# Designing a minibinder against a putative Piscirickettsiaceae antitoxin

The target is a putative toxin-antitoxin system antitoxin component of the TIGR02293 family, from Piscirickettsiaceae.

Target sequence: MGTVIDTSVWSVADIPRGGLRLLNEVERGFKHSTLKRVAEYSGVSQQSLIESLGLNRSTYNRRASVGRLNQDESDRLYRFTEVLSSAIELFEGDKLAAKNWLQSPVKGLGDRAPIDLIKTQAGSEMVLRLIGRLEDGVFT

Starting binder sequence: MKLQEANLILISLIRMRKANKKGMRAAGGAFEEEFEKIDKALESAQAIQKKLVMEAMEEWRREKAQ

Folding the sequences together gives this model.
Amino acid sequence: MGTVIDTSVWSVADIPRGGLRLLNEVERGFKHSTLKRVAEYSGVSQQSLIESLGLNRSTYNRRASVGRLNQDESDRLYRFTEVLSSAIELFEGDKLAAKNWLQSPVKGLGDRAPIDLIKTQAGSEMVLRLIGRLEDGVFT
Amino acid sequence: MKLQEANLILISLIRMRKANKKGMRAAGGAFEEEFEKIDKALESAQAIQKKLVMEAMEEWRREKAQ
Repeated sequence: MGTVIDTSVWSVADIPRGGLRLLNEVERGFKHSTLKRVAEYSGVSQQSLIESLGLNRSTYNRRASVGRLNQDESDRLYRFTEVLSSAIELFEGDKLAAKNWLQSPVKGLGDRAPIDLIKTQAGSEMVLRLIGRLEDGVFT
Repeated sequence: MKLQEANLILISLIRMRKANKKGMRAAGGAFEEEFEKIDKALESAQAIQKKLVMEAMEEWRREKAQ
């Protein structure tokens, strides 16, 4: 049986993978349910993800009645999703290994866990660059 | 073994398996049995290393909890 199923976080969470469609969806705000889908996919609890993104829990909960996240919340969720996708690729699809690594201290990140650096664009970029170096066999 | 090191070794083993598979494709069928033996050895090492990462993760959590 050679069935190939696209189980990427992008497909599961219904997040456009880039370009103008992604930009428009971030500006509009992702569906409120998007965070739950990303959390479920990653194995990180919804509460932990909210905290790691630096989101205000009460504000996030109130957005359920609107049905959408705001732009800043969506941008933060997108940045985590990029990091998650890249980490899963680093571990060749092993979501548990990727999750564990994201929650582990890493020397190249000053002994901080990657998931603790995604509150900012700078931190997310540092993590993505490190993953790229690890993919190329550069261990720094 | 420290958690950071355990993860780095696991990543290295994954990379070695990827490089070995690329080499097998580039060899066009030559030395296929040798490439397969290497992959099996690396697969075994990877499985062991995954367990070591889990053990190191548990130890790290215990140390943080005091």

Every structure and every shift in binding described here comes from computation, not from measurement.

## Mutant 1

What happens with isoleucine in place of Leu8, proline in place of Leu10 and valine in place of Ile14, all in the binder's first helix?

The mutant is predicted to bind far worse than the starting design, which remains the template, the best design so far. Originally Leu8 rests against target Phe139, and Leu10 and Ile14 against target Phe91. The mutant cannot be placed reliably. Proline, a helix breaker, is a plausible cause, though it is not tested alone.

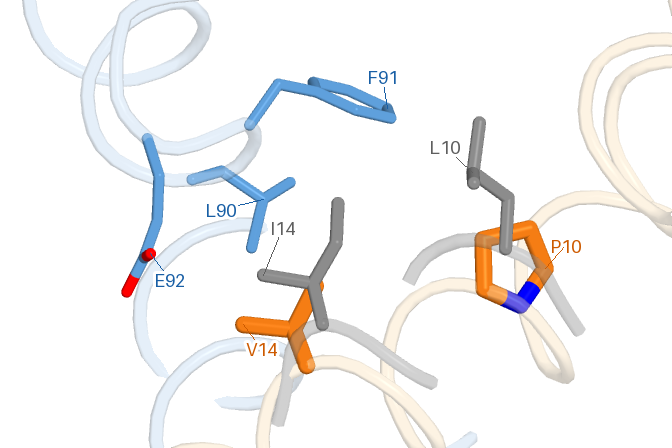
Valine in place of Ile14 and proline in place of Leu10, overlaid on the template's pose, with old side chains gray, new ones orange and target Leu90, Phe91 and Glu92 blue. The close-ups each come from a single predicted structure, whose polar contacts are dashed; the discussion ignores those that don't recur across predictions.

## Mutant 2

How does the binder fare with only threonine in place of Ile14?

It comes out ahead in the prediction and becomes the template. Threonine keeps isoleucine's contacts with target Phe91 and Glu92, and binder Ser12 now meets target Phe139. A smaller, partly polar side chain may suit this boundary between an aromatic ring and a charge.

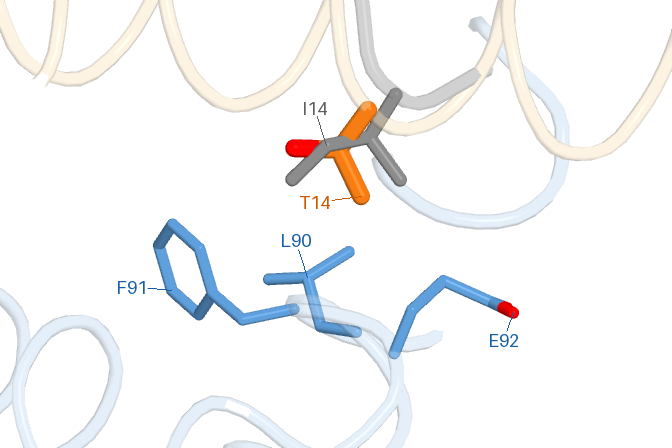
Threonine in place of Ile14, beside target Leu90, Phe91 and Glu92.

## Mutant 3

What follows from isoleucine in place of Asn7, valine in place of Thr14 and histidine in place of Arg15?

These first-helix replacements are predicted to be very damaging, leaving no dependable binding geometry. In the template, Asn7 touches target Trp101 and hydrogen-bonds to target Ser104, while Arg15 bonds to the target backbone at Leu134 and Glu135. Isoleucine's side chain cannot hydrogen-bond, and histidine may lack the reach.

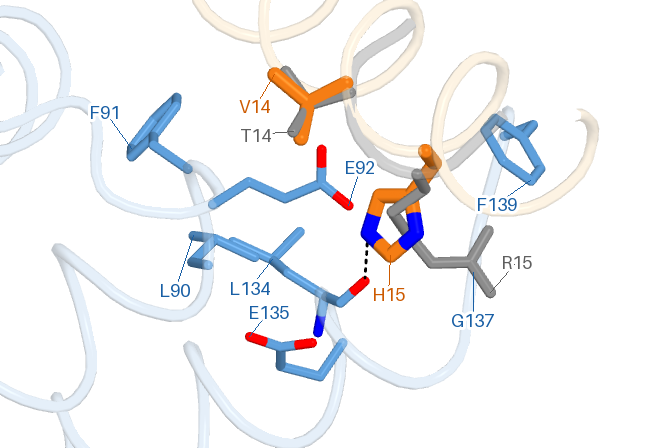
Histidine in place of Arg15 and valine in place of Thr14, with target Phe91, Glu92, Leu134 and Glu135.

## Mutant 4

What does tyrosine in place of Lys50 do in the binder's second helix?

It underperforms in silico. A salt bridge to target Asp94 gives way to contacts with target Leu96 and Ala97, suggesting that the charge pair is worth more here than added nonpolar surface.

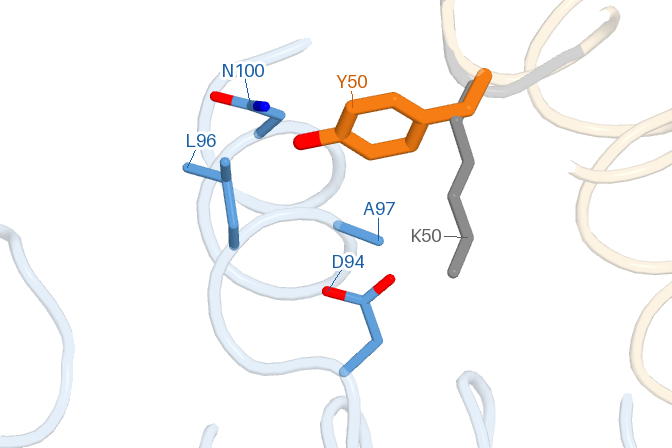
Tyrosine in place of Lys50, near target Asp94, Leu96 and Ala97.

## Mutant 5

How does the binder respond to lysine in place of Glu36, glutamate in place of Met54 and leucine in place of Met57?

These second-helix replacements are predicted to be advantageous, and all enter the template. Position 36 has no lasting target contact, Glu54 only grazes target Leu96 and Asn100, and Leu57 keeps methionine's contact with Asn100. Binder Arg61 gains a hydrogen bond to target Gln103, but no single replacement can be credited.

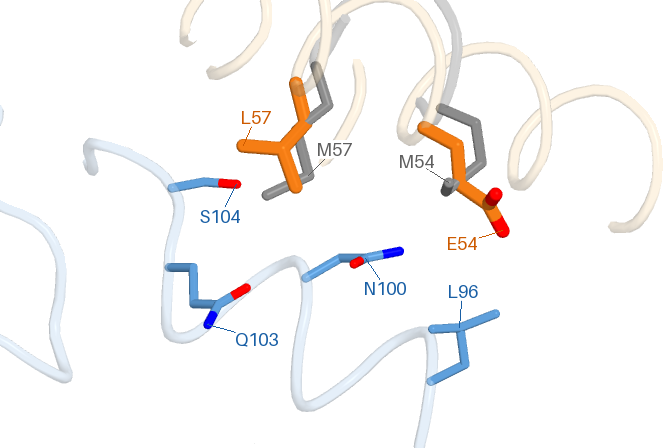
Leucine in place of Met57 and glutamate in place of Met54, near target Leu96, Asn100 and Gln103.

## Mutant 6

What is the effect of alanine in place of the binder's Leu57?

The mutant falls far behind in the prediction. Leucine leans on target Asn100, which alanine's methyl group seems too short to reach. Binder Arg61 also loses its bond to target Gln103, and binder Arg15 its contact with target Phe139, so bulk here may help seat both helices.

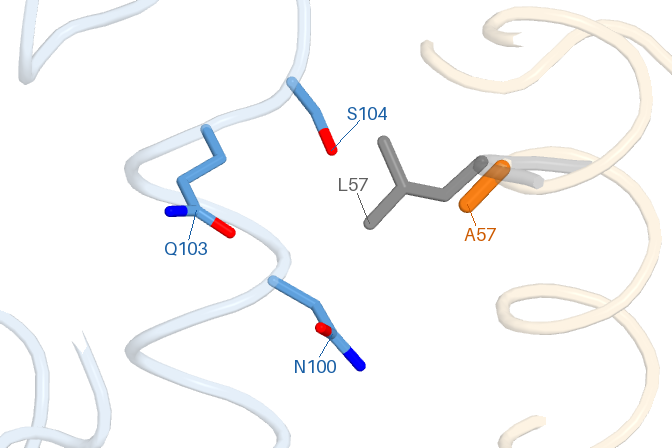
Alanine in place of Leu57, opposite target Asn100, Gln103 and Ser104.

## Mutant 7

How does methionine in place of Ile11 affect the binder?

It is predicted to bind much worse. Isoleucine, midway along the first helix, nestles among target Leu90, Phe91 and Phe139. Methionine leaves Leu90 and reaches target Trp101 and Leu134, while binder Ser12 loses Phe139. This patch appears to need a particular shape as well as hydrophobicity.

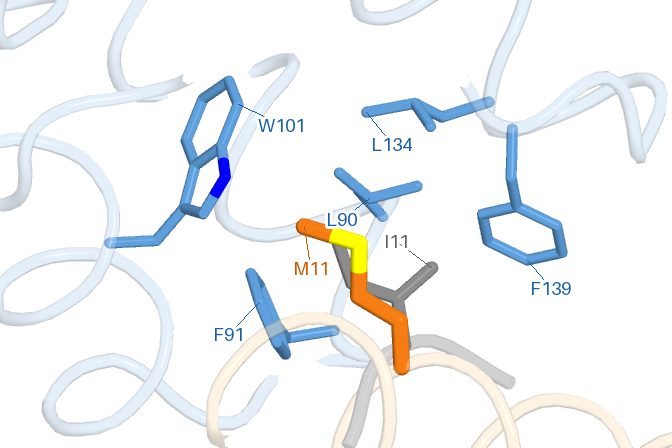
Methionine in place of Ile11, among target Leu90, Phe91, Trp101, Leu134 and Phe139.

## Mutant 8

What comes of methionine in place of Leu10, histidine in place of Arg15 and glutamate in place of Lys18?

The combination underperforms badly in silico, yielding no trustworthy complex. The template's Lys18, in the first helix, forms salt bridges with target Glu92 and Glu135, which would probably repel glutamate. Disturbing binder Leu10 at target Phe91, or binder Arg15 at the Glu135 backbone, could also contribute.

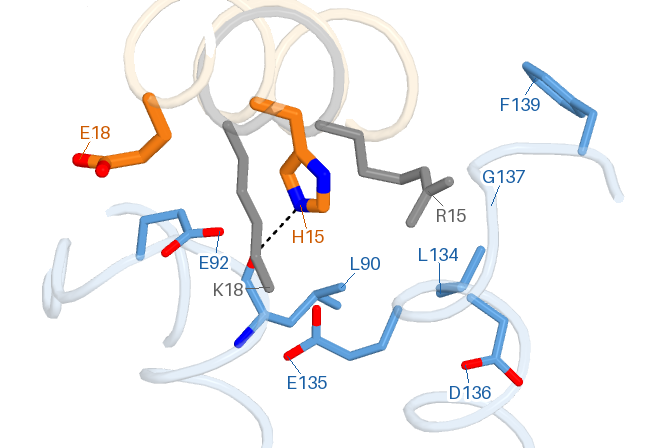
Histidine in place of Arg15 and glutamate in place of Lys18, with target Glu92, Glu135 and Phe139.

## Mutant 9

What if the binder has arginine in place of Leu8, glutamine in place of Lys18 and arginine in place of Glu54?

Predicted binding is far worse. Gln18 hydrogen-bonds to target Glu92 but, being neutral, loses the salt bridges. Arg8 gives up leucine's faint contact with target Leu134 and Phe139, and position 54 stays peripheral. The missing charge pairs are one possible explanation.

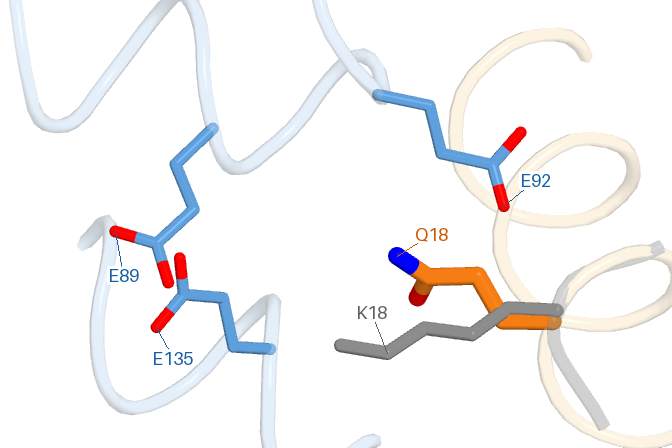
Glutamine in place of Lys18, near target Glu89, Glu92 and Glu135.

## Mutant 10

Where do asparagine in place of Thr14, methionine in place of Glu54 and isoleucine in place of Trp60 leave the binder?

It ends up far behind in the prediction, its placement uncertain. In the template, Thr14 meets target Phe91 and Glu92, and Trp60, late in the second helix, lies against target Pro105. Aromatic rings pair well with proline, so losing tryptophan may matter, but the effects cannot be separated.

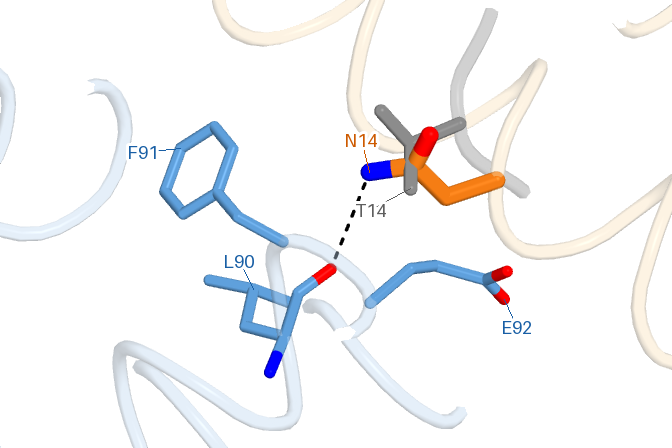
Asparagine in place of Thr14, with target Leu90, Phe91 and Glu92.

## Mutant 11

What does arginine in place of the binder's Ile11 do?

It is predicted to be severely damaging, and no reliable bound arrangement emerges. Target Leu90, Phe91 and Phe139 give isoleucine nonpolar surroundings, where burying a long, charged side chain is probably costly.

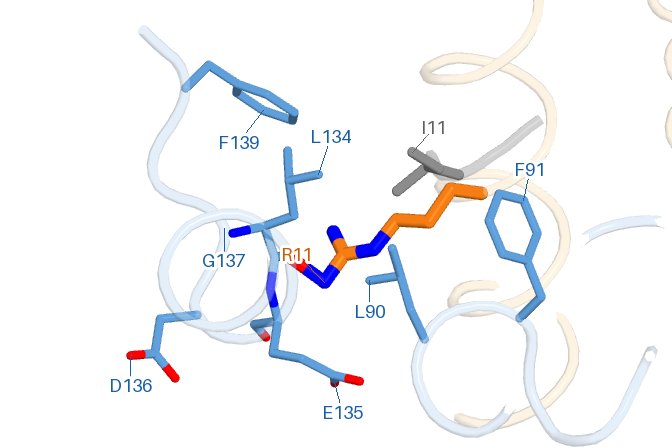
Arginine in place of Ile11, with target Leu90, Phe91 and Phe139.

## Mutant 12

How does a binder with histidine in place of Leu3, glutamate in place of Gln4 and arginine in place of Lys18 compare?

It greatly underperforms the template in silico. Arg18 preserves the salt bridges, and early in the first helix His3 and Glu4 bond to the target backbone at Pro105 and Lys107, respectively. However, Gln4's hydrogen bond to target Asp111 disappears, and binder Ile11 and Ser12 lose target Phe139. These losses may outweigh the new bonds.

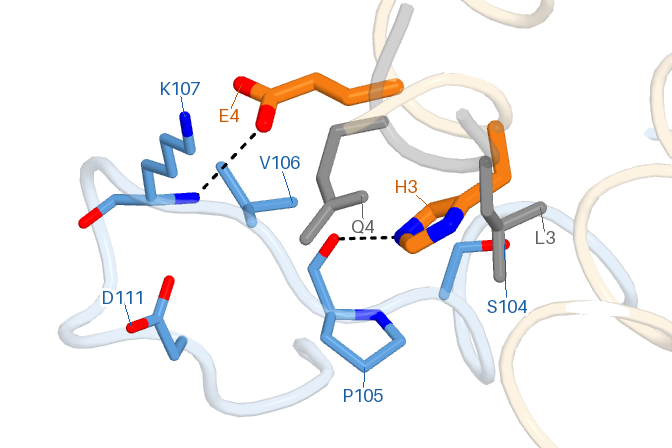
Glutamate in place of Gln4 and histidine in place of Leu3, along target Pro105, Lys107 and Asp111.

## Mutant 13

What results from tyrosine in place of Arg15, methionine in place of Lys50 and aspartate in place of Glu54?

This binder is predicted to bind much worse and has no well-defined position on the target. Methionine cannot keep lysine's salt bridge to target Asp94, and tyrosine may not reproduce arginine's bond to the backbone of target Glu135. Any of the three replacements could be responsible.

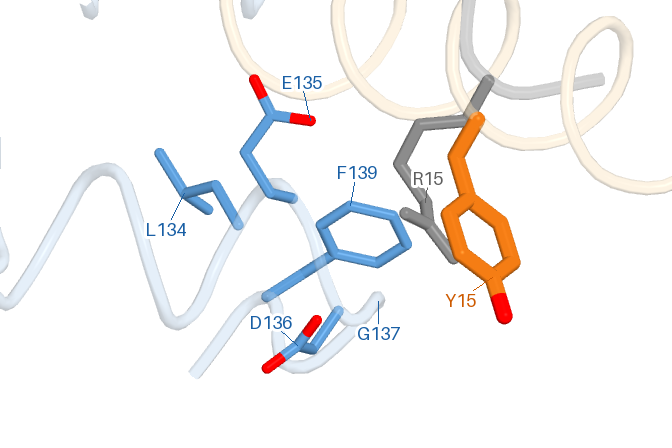
Tyrosine in place of Arg15, with target Glu135, Asp136 and Phe139.

## Mutant 14

What about leucine in place of Asn7, tyrosine in place of Arg15 and glycine in place of Lys50?

The set is predicted to be highly damaging, with no convincing complex. It removes the binder side chains that make polar links to target Ser104, Glu135 and Asp94, and flexible glycine may also loosen the second helix.

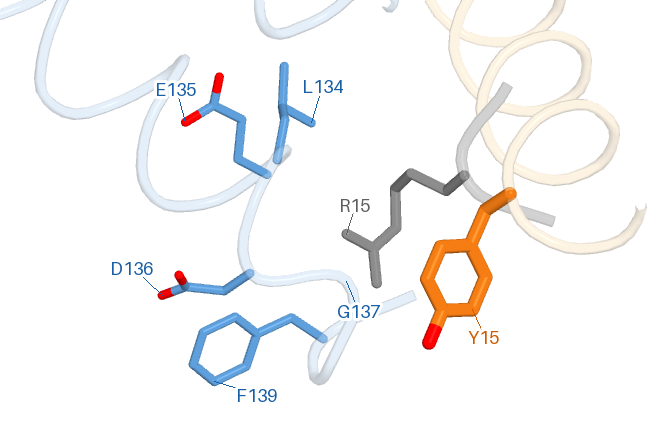
Tyrosine in place of Arg15, with target Leu134, Glu135 and Gly137.

## Mutant 15

What happens with just aspartate in place of the binder's Glu54?

The mutant comes out far behind in the prediction. Glutamate merely brushes target Leu96 and Asn100, whereas aspartate hydrogen-bonds to Asn100, so the contacts do not explain the result. Aspartate's weaker preference for helices might play a part.

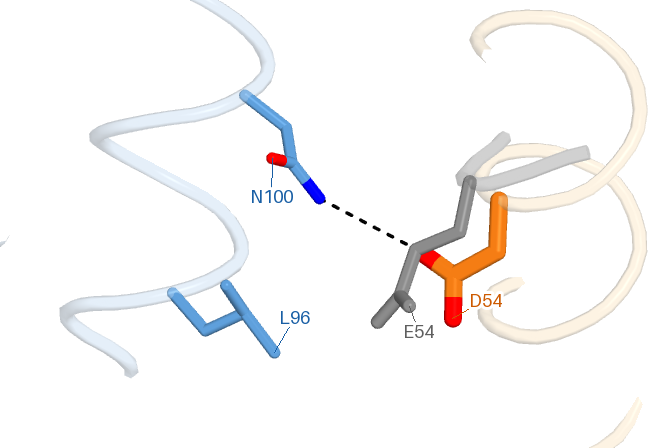
Aspartate in place of Glu54, beside target Leu96 and Asn100.

## Mutant 16

How does the binder do with methionine in place of Gln4, asparagine in place of Arg15 and asparagine in place of Lys50?

It underperforms by a wide margin in silico. Met4 touches target Asp111 without glutamine's hydrogen bond. Asn15 bonds to the target backbone at Leu134 instead of Glu135 and lacks arginine's contact with target Phe139. Asn50 turns the salt bridge with target Asp94 into a hydrogen bond. The new interactions may be weaker substitutes.

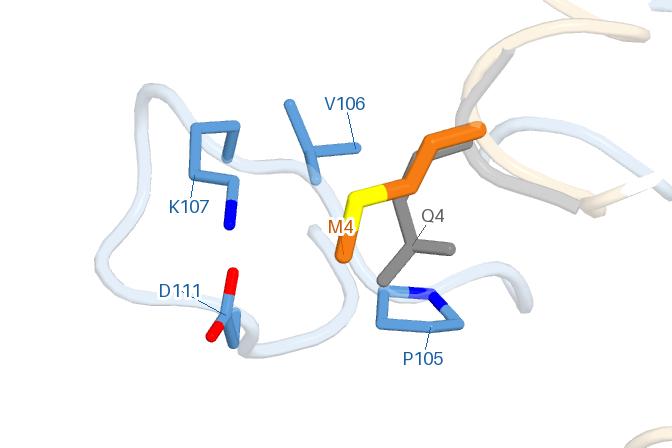
Methionine in place of Gln4, near target Pro105, Lys107 and Asp111.

## Mutant 17

What is the effect of asparagine in place of Leu10, glutamine in place of Val53 and lysine in place of Glu54?

Binding is predicted to be far worse, and the binder's placement is unresolved. The template's Leu10 covers target Phe91, while its Val53 and Glu54 only skim target Asn100. Polar asparagine is probably a poor partner for that ring, though its effect is not isolated.

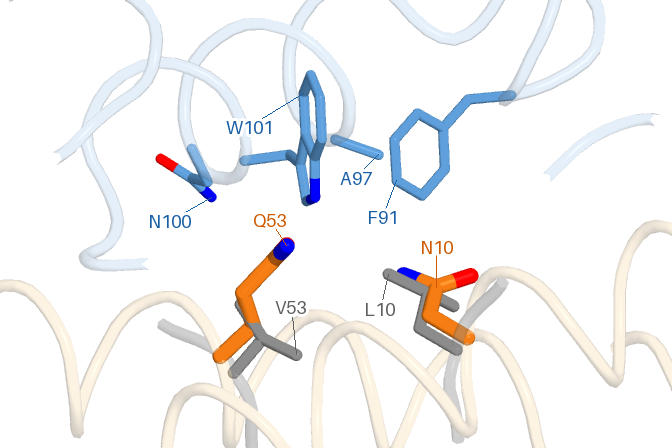
Asparagine in place of Leu10 and glutamine in place of Val53, with target Phe91, Asn100 and Trp101.

## Mutant 18

What follows from glycine in place of Phe31 in the binder's loop, with proline in place of Glu58 and glutamine in place of Arg61 in its second helix?

The mutant outperforms the template in silico, and all three replacements are kept. Positions 31 and 58 make no lasting target contact before or after, and Arg61's hydrogen bond to target Gln103 fades to a slight touch. However, binder Val53 settles against target Asn100, and binder Leu57 adds target Gln103 and Ser104. Proline usually strains a helix, but together these replacements may reseat this one.

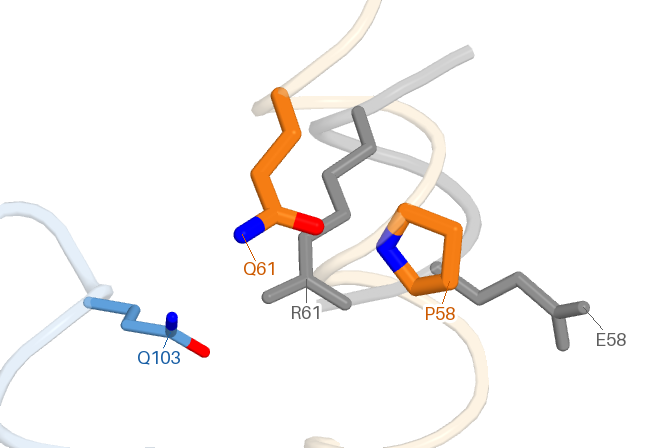
Glutamine in place of Arg61 and proline in place of Glu58, with target Gln103.

## What the target wants from a binder

Mutant 18 is the best design overall and is predicted to bind far better than the start. It carries Thr14, Gly31, Lys36, Glu54, Leu57, Pro58 and Gln61.

Final binder sequence: MKLQEANLILISLTRMRKANKKGMRAAGGAGEEEFKKIDKALESAQAIQKKLVEEALPEWQREKAQ

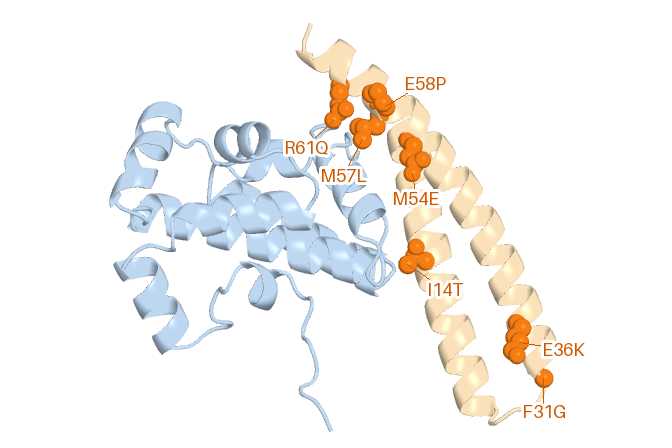
The whole final complex, with the target pale blue, the binder pale orange and side chains that differ from the start as orange spheres.

The predictions favor a nonpolar center on the binder's first helix, with Leu8, Leu10 and Ile11 covering target Leu90, Phe91 and Phe139, and a small, partly polar Thr14 at its edge. Around it, they favor binder Gln4, Asn7 and Arg15 hydrogen-bonding to target Asp111, Ser104 and the Glu135 backbone, and lysines at binder positions 18 and 50 facing target Glu92 and Asp94. On the second helix, they favor leucine's bulk at position 57 against target Asn100, while the best design also keeps Trp60 against target Pro105 and pairs Lys64 with target Asp116.

Single replacements in the binder argue against methionine or arginine at 11, tyrosine at 50, aspartate at 54 and alanine at 57. Replacing Asn7, Leu10, Arg15 or Lys18 also looks unfavorable in the predictions, although that evidence comes only from combined replacements.